# Fitting a nanobody to an acidic, alanine-rich site on arsenate reductase

This site on bacterial arsenate reductase poses a problem of mixed chemistry. Its helices expose alanines, which offer a shallow nonpolar surface, right beside a run of aspartates that are costly to strip of water. A binder, here a 124-residue nanobody, has to accommodate both.

Target sequence: MTPDEIVIWHNPRCSKSRAALERIEARGLTPRVVRYLDTPPPAEEIARVAAAVGGARALIRKAEPEYKGLGLDDPAKDDDALVAAMAATPRLIERPVVLRGGRAVVGRPTEAIDTLL

Starting nanobody: DVQLVESGGGLVQPGGSLRLSCAASGFTFSIRAMGWFRQAPGKEREFIGAIRLKLGFTYYAVSEKGRFTISRDNSKNTLYLQMNSLRPEDTAVYYCAASVSQHFGIGEELFDYWGQGTLVTVSS

Structure prediction before any mutation:
């Protein structure tokens, strides 16, 4: 059995990401913080998280200019293309993402992460 | 119109290894992913891992922690599951599954075709 480690894909410049980290810490938990813009997750891990959150479109950050600029808003683009794009351009990964065990939640709204706490 | 046939199950001692195969036939051109599930007695069927056929992404249930490896042989439409360091709790019927979905996921509902299953028993 794997330890029940909590991981957060974190952007300290993002208020929702900071709120999620504070919420985890308020429960007395110490997450492993991954600054995904500095240390990007490998494509395999992005793929696993995309599957765990319910698909790559649930993981991709649609507010980034690259989302439309690369044509990723086209519904014919499949999850393979979206995962490849997030691996190549980590800004496209929505934040925060909270991981625990085999589960993952995008913390938007922040309270959504409570299902993992 | 797609048939999946698993093979390679059997009795193995704890700590041992086993390789399962899944042969796909029929109208396989629409298949976007192939994967493995298992069902232990009295439990729900659980996801083990999958491979996306377009770009070759693989992903696994976290609980498997590197003991299981999915691979495939494109020339033979065959999916493999290499299982190492087997434990009695790995005893289950193992199912090959295939999906036509462009969507990644781990739920049974995303997989359209299923094999009949092959029994793996881990016992001394």
């Amino acid at each position: 059995m794997t330890p029940d480690e909590i991981v957060i894909w974190h952007n300290p410049r993002c208020s929702k990401s900071r709120a999620a980290l504070e919420r985890i810490e308020a429960r007395g938990l110490t997450p492993r913080v991954v600054r995904y813009l500095d240390t990007p997750p490998p494509a395999e891990e992005i793929a696993r998280v995309a599957a765990a959150v319910g698909g790559a479109r649930a993981l991709i950050r649609k507010a980034e200019p690259e989302y439309k600029g690369l044509g990723l808003d086209d519904p014919a683009k499949d999850d393979d293309a979206l995962v490849a794009a997030m691996a190549a351009t980590p800004r496209l990964i929505e934040r925060p993402v909270v991981l625990r065990g085999g589960r993952a939640v995008v913390g938007r709204p922040t309270e959504a992460i409570d299902t993992l706490l | 119109d797609v048939q999946l046939v698993e093979s390679g199950g059997g009795l193995v001692q704890p700590g041992g290894s086993l390789r399962l195969s899944c042969a796909a036939s029929g109208f396989t051109f629409s298949i976007r992913a192939m994967g493995w599930f298992r069902q232990a007695p009295g439990k729900e069927r659980e996801f083990i891992g999958a491979i996306r056929l377009k770009l070759g992404f693989t992903y696994y249930a976290v609980s498997e922690k590197g003991r299981f490896t999915i691979s495939r042989d494109n020339s033979k439409n065959t999916l493999y599951l290499q299982m190492n360091s087997l434990r009695p709790e790995d005893t289950a019927v193992y199912y090959c599954a295939a999906s036509v979905s462009q969507h990644f996921g781990i739920g049974e509902e995303l997989f359209d075709y299923w094999g009949q299953g092959t029994l793996v028993t881990v016992s001394s």

All structures and binding effects here are computed, and confirming them would take experiments. Numbering is sequential along each chain and follows no antibody scheme. Each variant is made from, and compared with, the best design so far, called the working design.

## 1. F57H

In the nanobody's CDR2, F57 rests against target A43, D80, V83 and A84. Replacing it with histidine is predicted to be severely damaging. No reliable pose emerges, but a smaller, polar ring is probably a poor match for these mostly nonpolar neighbours.

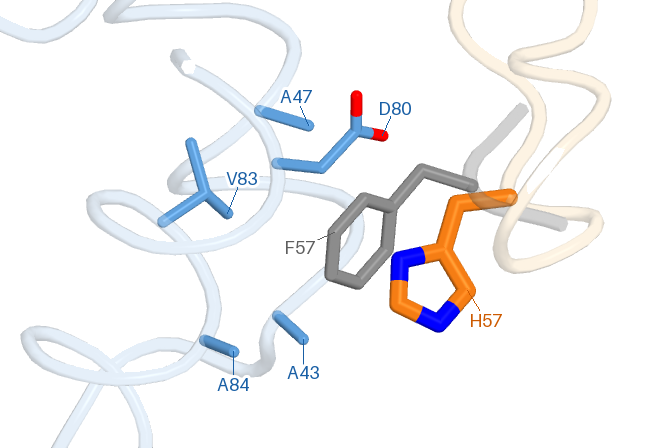
F57H laid onto the earlier pose, with the old side chain gray, the new one orange, and target A43, A47, D80, V83 and A84 blue. Here and below, any dashes link polar atoms that lie close in one sampled model; the discussion ignores those that don't recur across predictions.

## 2. Y59D

This replacement puts aspartate at CDR2 Y59, which lies against target R48 and A51. The variant is a poorer predicted binder, and its placement is uncertain. Although a carboxylate could in principle pair with R48, it likely cannot make up for the ring's broad packing surface.

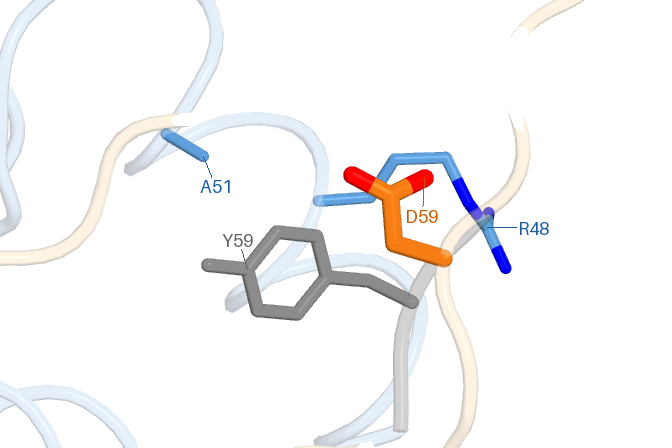
Y59D beside target R48 and A51.

## 3. F104W

CDR3 F104 touches target A47, A51, D79, D80 and V83, and its backbone hydrogen-bonds to D79. Tryptophan here is expected to reduce affinity sharply. The complex cannot be modelled with confidence, so it is only an inference that the double ring is too large for the space.

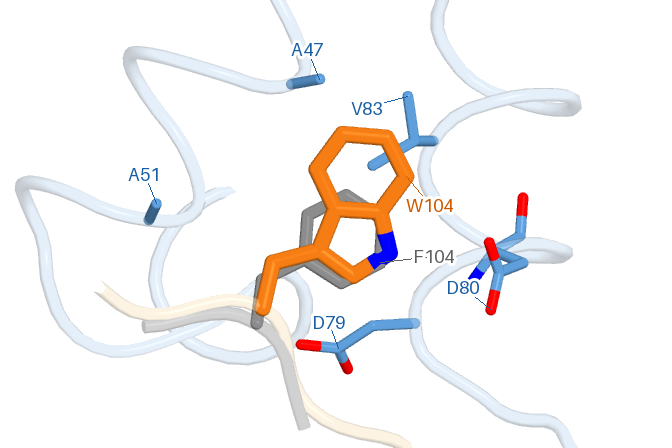
F104W laid onto the earlier pose, among target A47, A51, D79, D80 and V83.

## 4. I106F

Further along CDR3, I106 only grazes target A51. Phenylalanine in its place is predicted to boost binding, and the variant becomes the working design.

The ring lies across target A51 and A52, probably covering methyl groups that isoleucine left exposed. Elsewhere, binder R52 gains packing against target D80, while framework V62 loses contact with target R48.

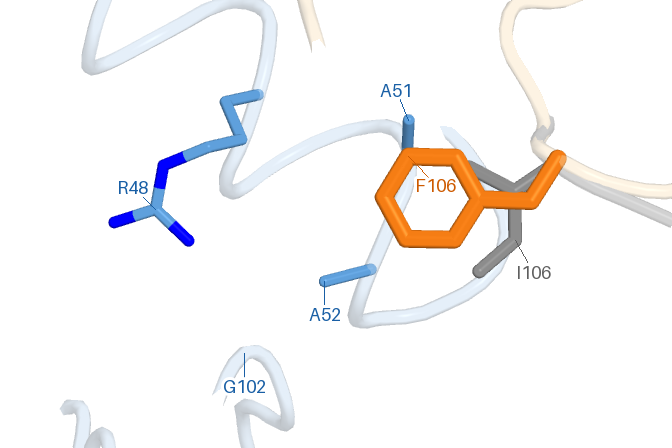
I106F with target R48, A51, A52 and G102.

## 5. G105P

Proline replaces the neighbouring CDR3 G105, which makes only glancing contact with target A51. Predicted affinity is much lower, and no dependable pose results. Proline restricts the backbone and removes its amide hydrogen, which may distort the loop between binder F104 and F106.

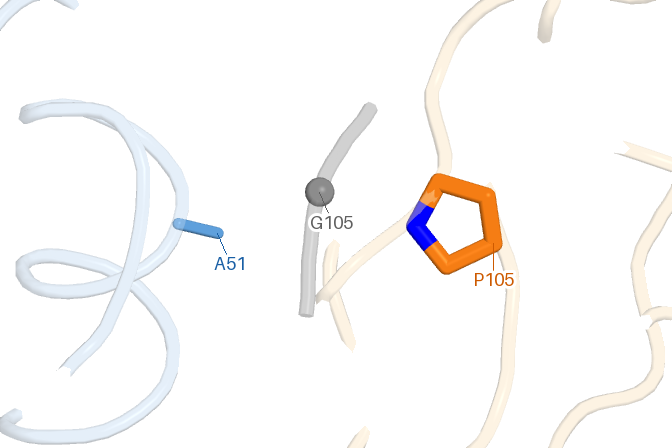
G105P next to target A51.

## 6. L55H

CDR2 L55 leans on target D80. Changing it to histidine is predicted to diminish binding greatly. The histidine still touches D80, so the contacts do not explain the loss, though partly burying a polar ring could carry a cost.

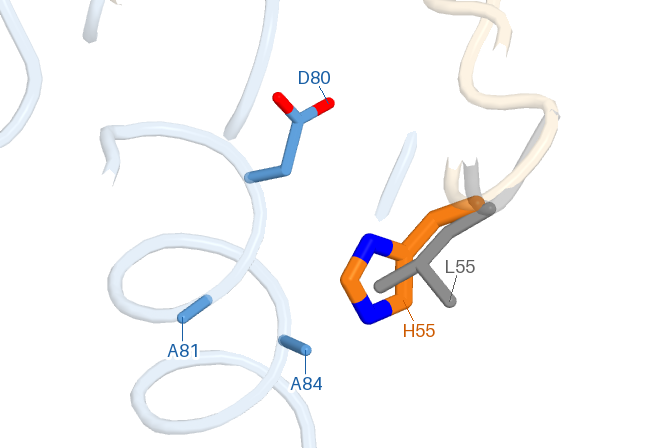
L55H near target D80, A81 and A84.

## 7. F57I

Isoleucine now replaces binder F57, whose ring spans target A43, D80, V83 and A84. The replacement is predicted to be tolerated, with essentially no change, and the working design keeps phenylalanine.

Isoleucine reaches only V83, but binder Y60 now meets target E44 and binder F106 meets target R48. Binder Q102 trades its backbone-to-backbone bond with target D79 for another hydrogen bond to that backbone. These adjustments may offset the lost packing. Given the histidine result, nonpolar character seems to matter more here than aromaticity.

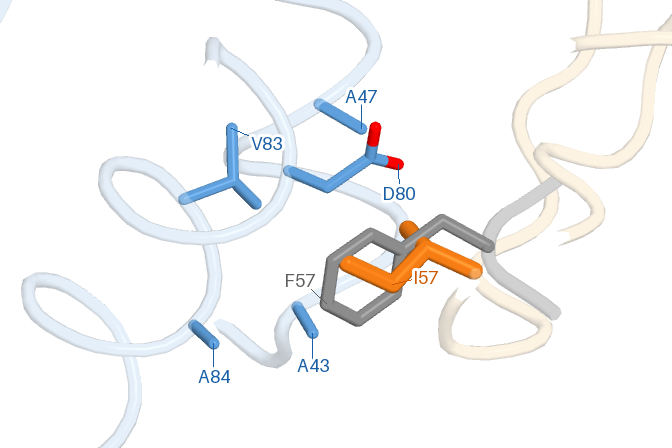
F57I with target A43, A47, D80, V83 and A84.

## 8. L55G

Glycine removes the side chain that binder L55 sets against target D80. This is expected to reduce affinity. The position is left without a stable target contact, and lost packing or a looser CDR2 could be responsible. The penalty is smaller than with histidine, suggesting that an ill-suited side chain costs more here than an absent one.

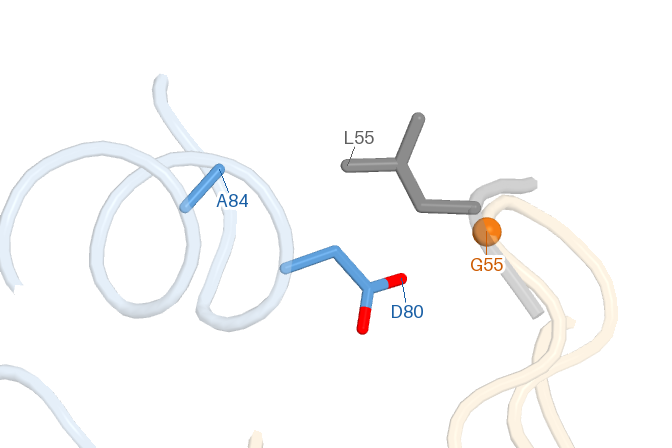
L55G near target D80 and A84.

## 9. Q102R

CDR3 Q102 touches target D78 and shares a backbone-to-backbone hydrogen bond with D79. With arginine here, the nanobody is a better predicted binder, and the replacement joins I106F in the working design.

Arginine keeps those contacts, adds a salt bridge to D78, and reaches target A76, packing against it and hydrogen-bonding to its backbone. Binder K54 gives up its own bridge to D78, while binder H103 gains a hydrogen bond to D79 and binder K65 gains one to the backbone of target M1. A long, positive side chain plausibly suits this loop because it can engage both carboxylate and backbone.

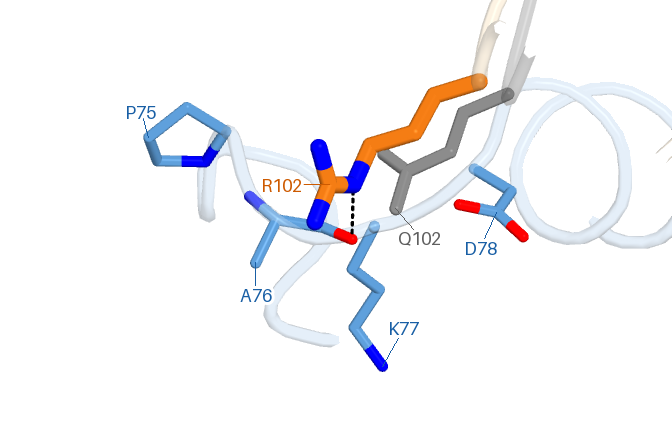
Q102R alongside target P75, A76, K77 and D78.

## 10. R52Y

Tyrosine replaces CDR2 R52, which lies against target D80 and forms a salt bridge with it. The result is a far poorer predicted binder with no trustworthy pose. A neutral ring cannot balance the aspartate's charge, which probably matters because binder L55, F57 and F104 crowd around it.

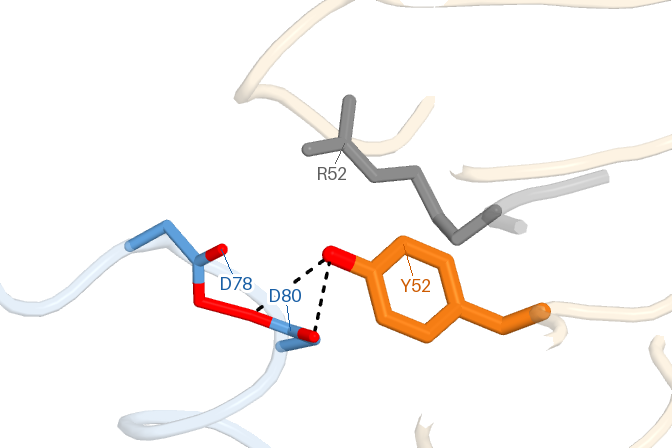
R52Y with target D78 and D80.

## 11. R102L

Binder R102, which engages target A76, D78 and the D79 backbone, is changed to leucine. Predicted affinity is lower.

Leucine retains the D78 packing and the D79 backbone bond, but loses the salt bridge and the hold on A76. Binder K54 regains its bridge to D78 as binder R32 loses one, and the bond from binder K65 to target M1 disappears. Arginine's advantage therefore seems to come from its charge and reach.

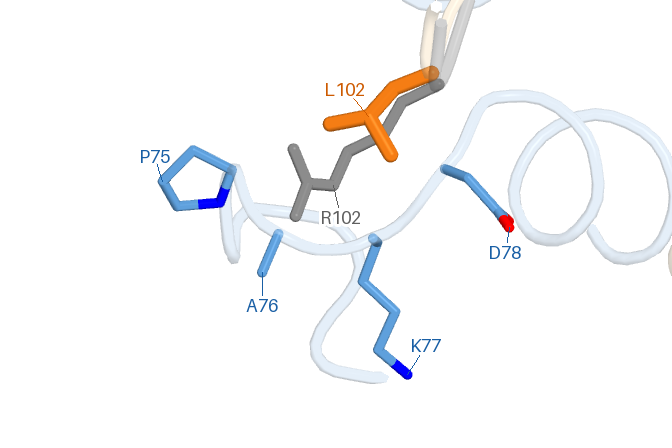
R102L alongside target P75, A76, K77 and D78.

## 12. F106Y

This replacement adds a hydroxyl to binder F106, the ring covering target A51 and A52. It is predicted to be highly damaging. Tyrosine keeps A51 but loses A52, and binder K65 releases target M1. The hydroxyl may lack room, or a partner to compensate for leaving water.

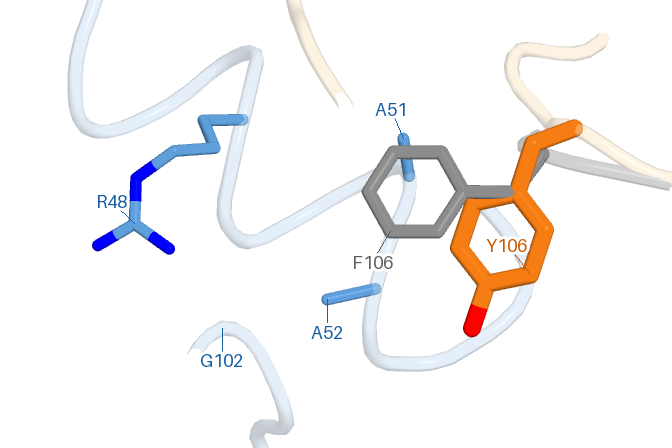
F106Y with target R48, A51, A52 and G102.

## 13. H103D

CDR3 H103 rests on target D79 and hydrogen-bonds to it. Aspartate at this position is predicted to diminish binding.

The new carboxylate sits close to that of D79, making repulsion the likely cause. Neighbours also shift: binder R102 loses its bridge to target D78 and bonds to the P75 backbone, while binder K54 bridges to D78 and touches D80. Binder K65 again lets go of target M1.

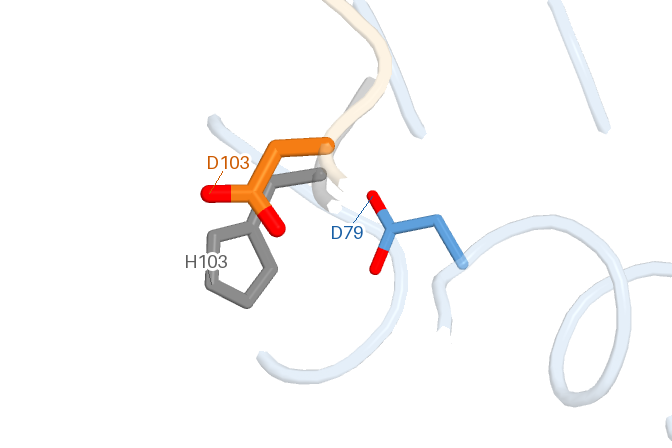
H103D beside target D79.

## 14. F104Y

Tyrosine replaces binder F104 amid target A47, A51, D79, D80 and V83. The variant is a poorer predicted binder.

The ring keeps its contacts and even adds a hydrogen bond to D80. However, binder F57 loses D80, and binder R102 and K65 lose their bonds to the backbones of target A76 and M1, respectively. The new bond may not repay the cost of burying a hydroxyl and disturbing its surroundings.

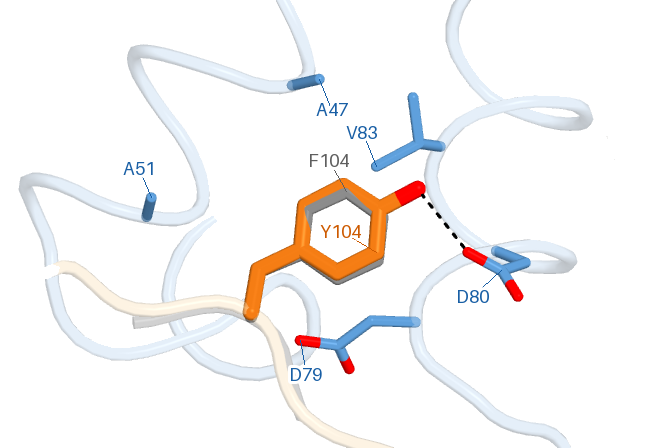
F104Y among target A47, A51, D79, D80 and V83.

## 15. H103R

Binder H103, with its packing and hydrogen bond to target D79, now becomes arginine. This is expected to enhance affinity, and the working design takes it on.

Arginine still lies against D79, without the hydrogen bond, and extends to touch target G55 and bond to the backbone of target G54. Longer reach and a positive charge near the aspartates probably both help, consistent with the aspartate result. The bond from binder K65 to target M1 is lost here too, suggesting that it is dispensable.

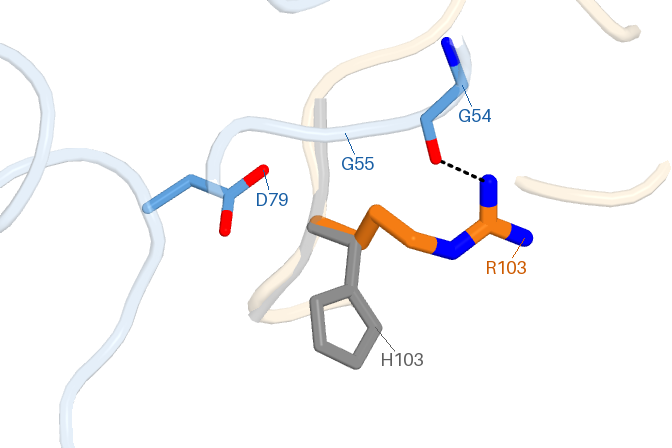
H103R with target G54, G55 and D79.

## 16. G105N

Asparagine replaces binder G105, which just brushes target A51. Predicted affinity falls steeply.

The new side chain contacts target A51 and G54, but binder R103 loses its hold on target G54 and G55, and binder F57 shifts from target A84 to A47. Together with the proline result, this suggests that the loop needs glycine's small size or backbone freedom.

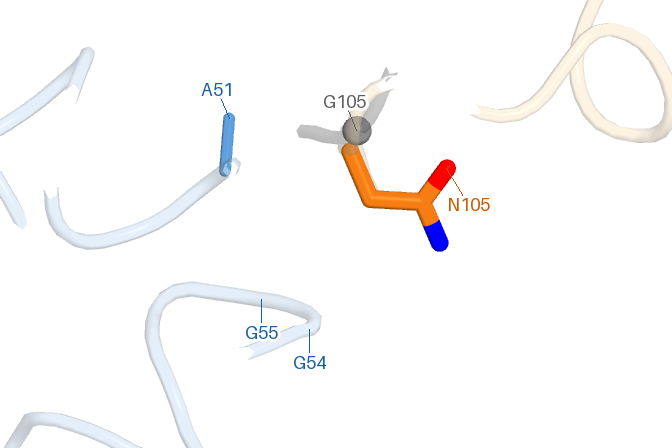
G105N near target A51, G54 and G55.

## 17. F106Y

Binder F106, still over target A51 and A52, is changed to tyrosine again, this time with R103 in the loop. The replacement is expected to reduce affinity substantially.

Both alanine contacts survive, although binder Y59 loses target A47. Losing A52 therefore cannot explain both tyrosine outcomes, and a poorly accommodated hydroxyl is the more consistent inference.

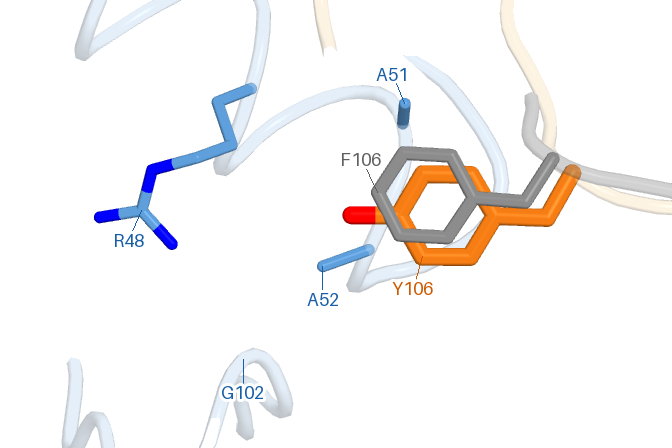
F106Y beside target R48, A51, A52 and G102.

## 18. R52V

Valine takes the place of binder R52, the salt-bridge partner of target D80. This is predicted to be very damaging. Valine makes no lasting target contact, and the nanobody adopts a different pose. Since neither a large nor a small neutral residue substitutes, the charge pair probably helps set the binding orientation.

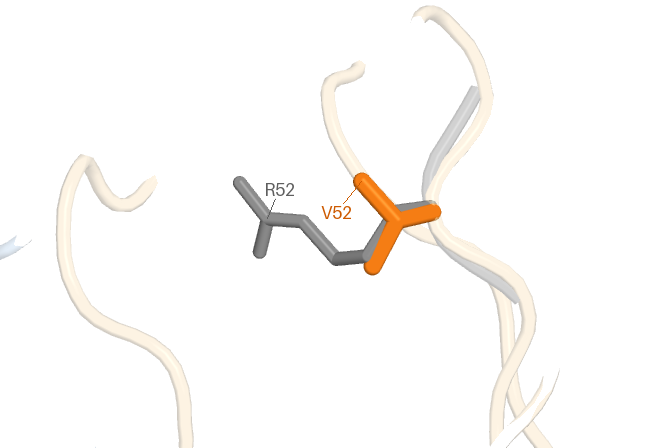
R52V with the old binder laid onto the new pose and no target residue close enough to draw.

## What this target wants from a binder

The best design carries Q102R/H103R/I106F, all in CDR3. It is a far better predicted binder than the start, and its interface is modelled with confidence.

Final sequence: DVQLVESGGGLVQPGGSLRLSCAASGFTFSIRAMGWFRQAPGKEREFIGAIRLKLGFTYYAVSEKGRFTISRDNSKNTLYLQMNSLRPEDTAVYYCAASVSRRFGFGEELFDYWGQGTLVTVSS

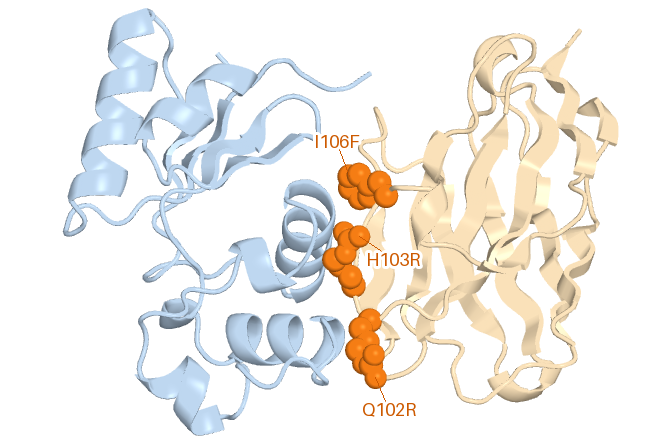
The whole final complex, with the target pale blue, the binder pale orange, and the side chains of Q102R/H103R/I106F as orange spheres.

Over the target's helices, the predictions favor nonpolar cover: phenylalanine at binder positions 104 and 106, and phenylalanine or isoleucine at 57. Binder Y59 extends that surface across target A47, R48 and A51, while binder T58, which is never varied, hydrogen-bonds to target E44.

Around the aspartates, they favor arginine. Binder R52 pairs with target D80, with binder L55 packed alongside. Binder R102 and R103 lie against target D78 and D79 and reach the backbones of A76 and G54, respectively. The R102 salt bridge is absent from the final model, so its value may lie as much in reach and hydrogen bonding as in ion pairing.

The predictions disfavor removing the charge at binder position 52 or 102, aspartate at 59 or 103, histidine at 55 or 57, and glycine at 55. Within CDR3, they favor keeping glycine at 105, avoiding tryptophan at 104, and leaving both phenylalanines free of a hydroxyl, even where one would add a hydrogen bond.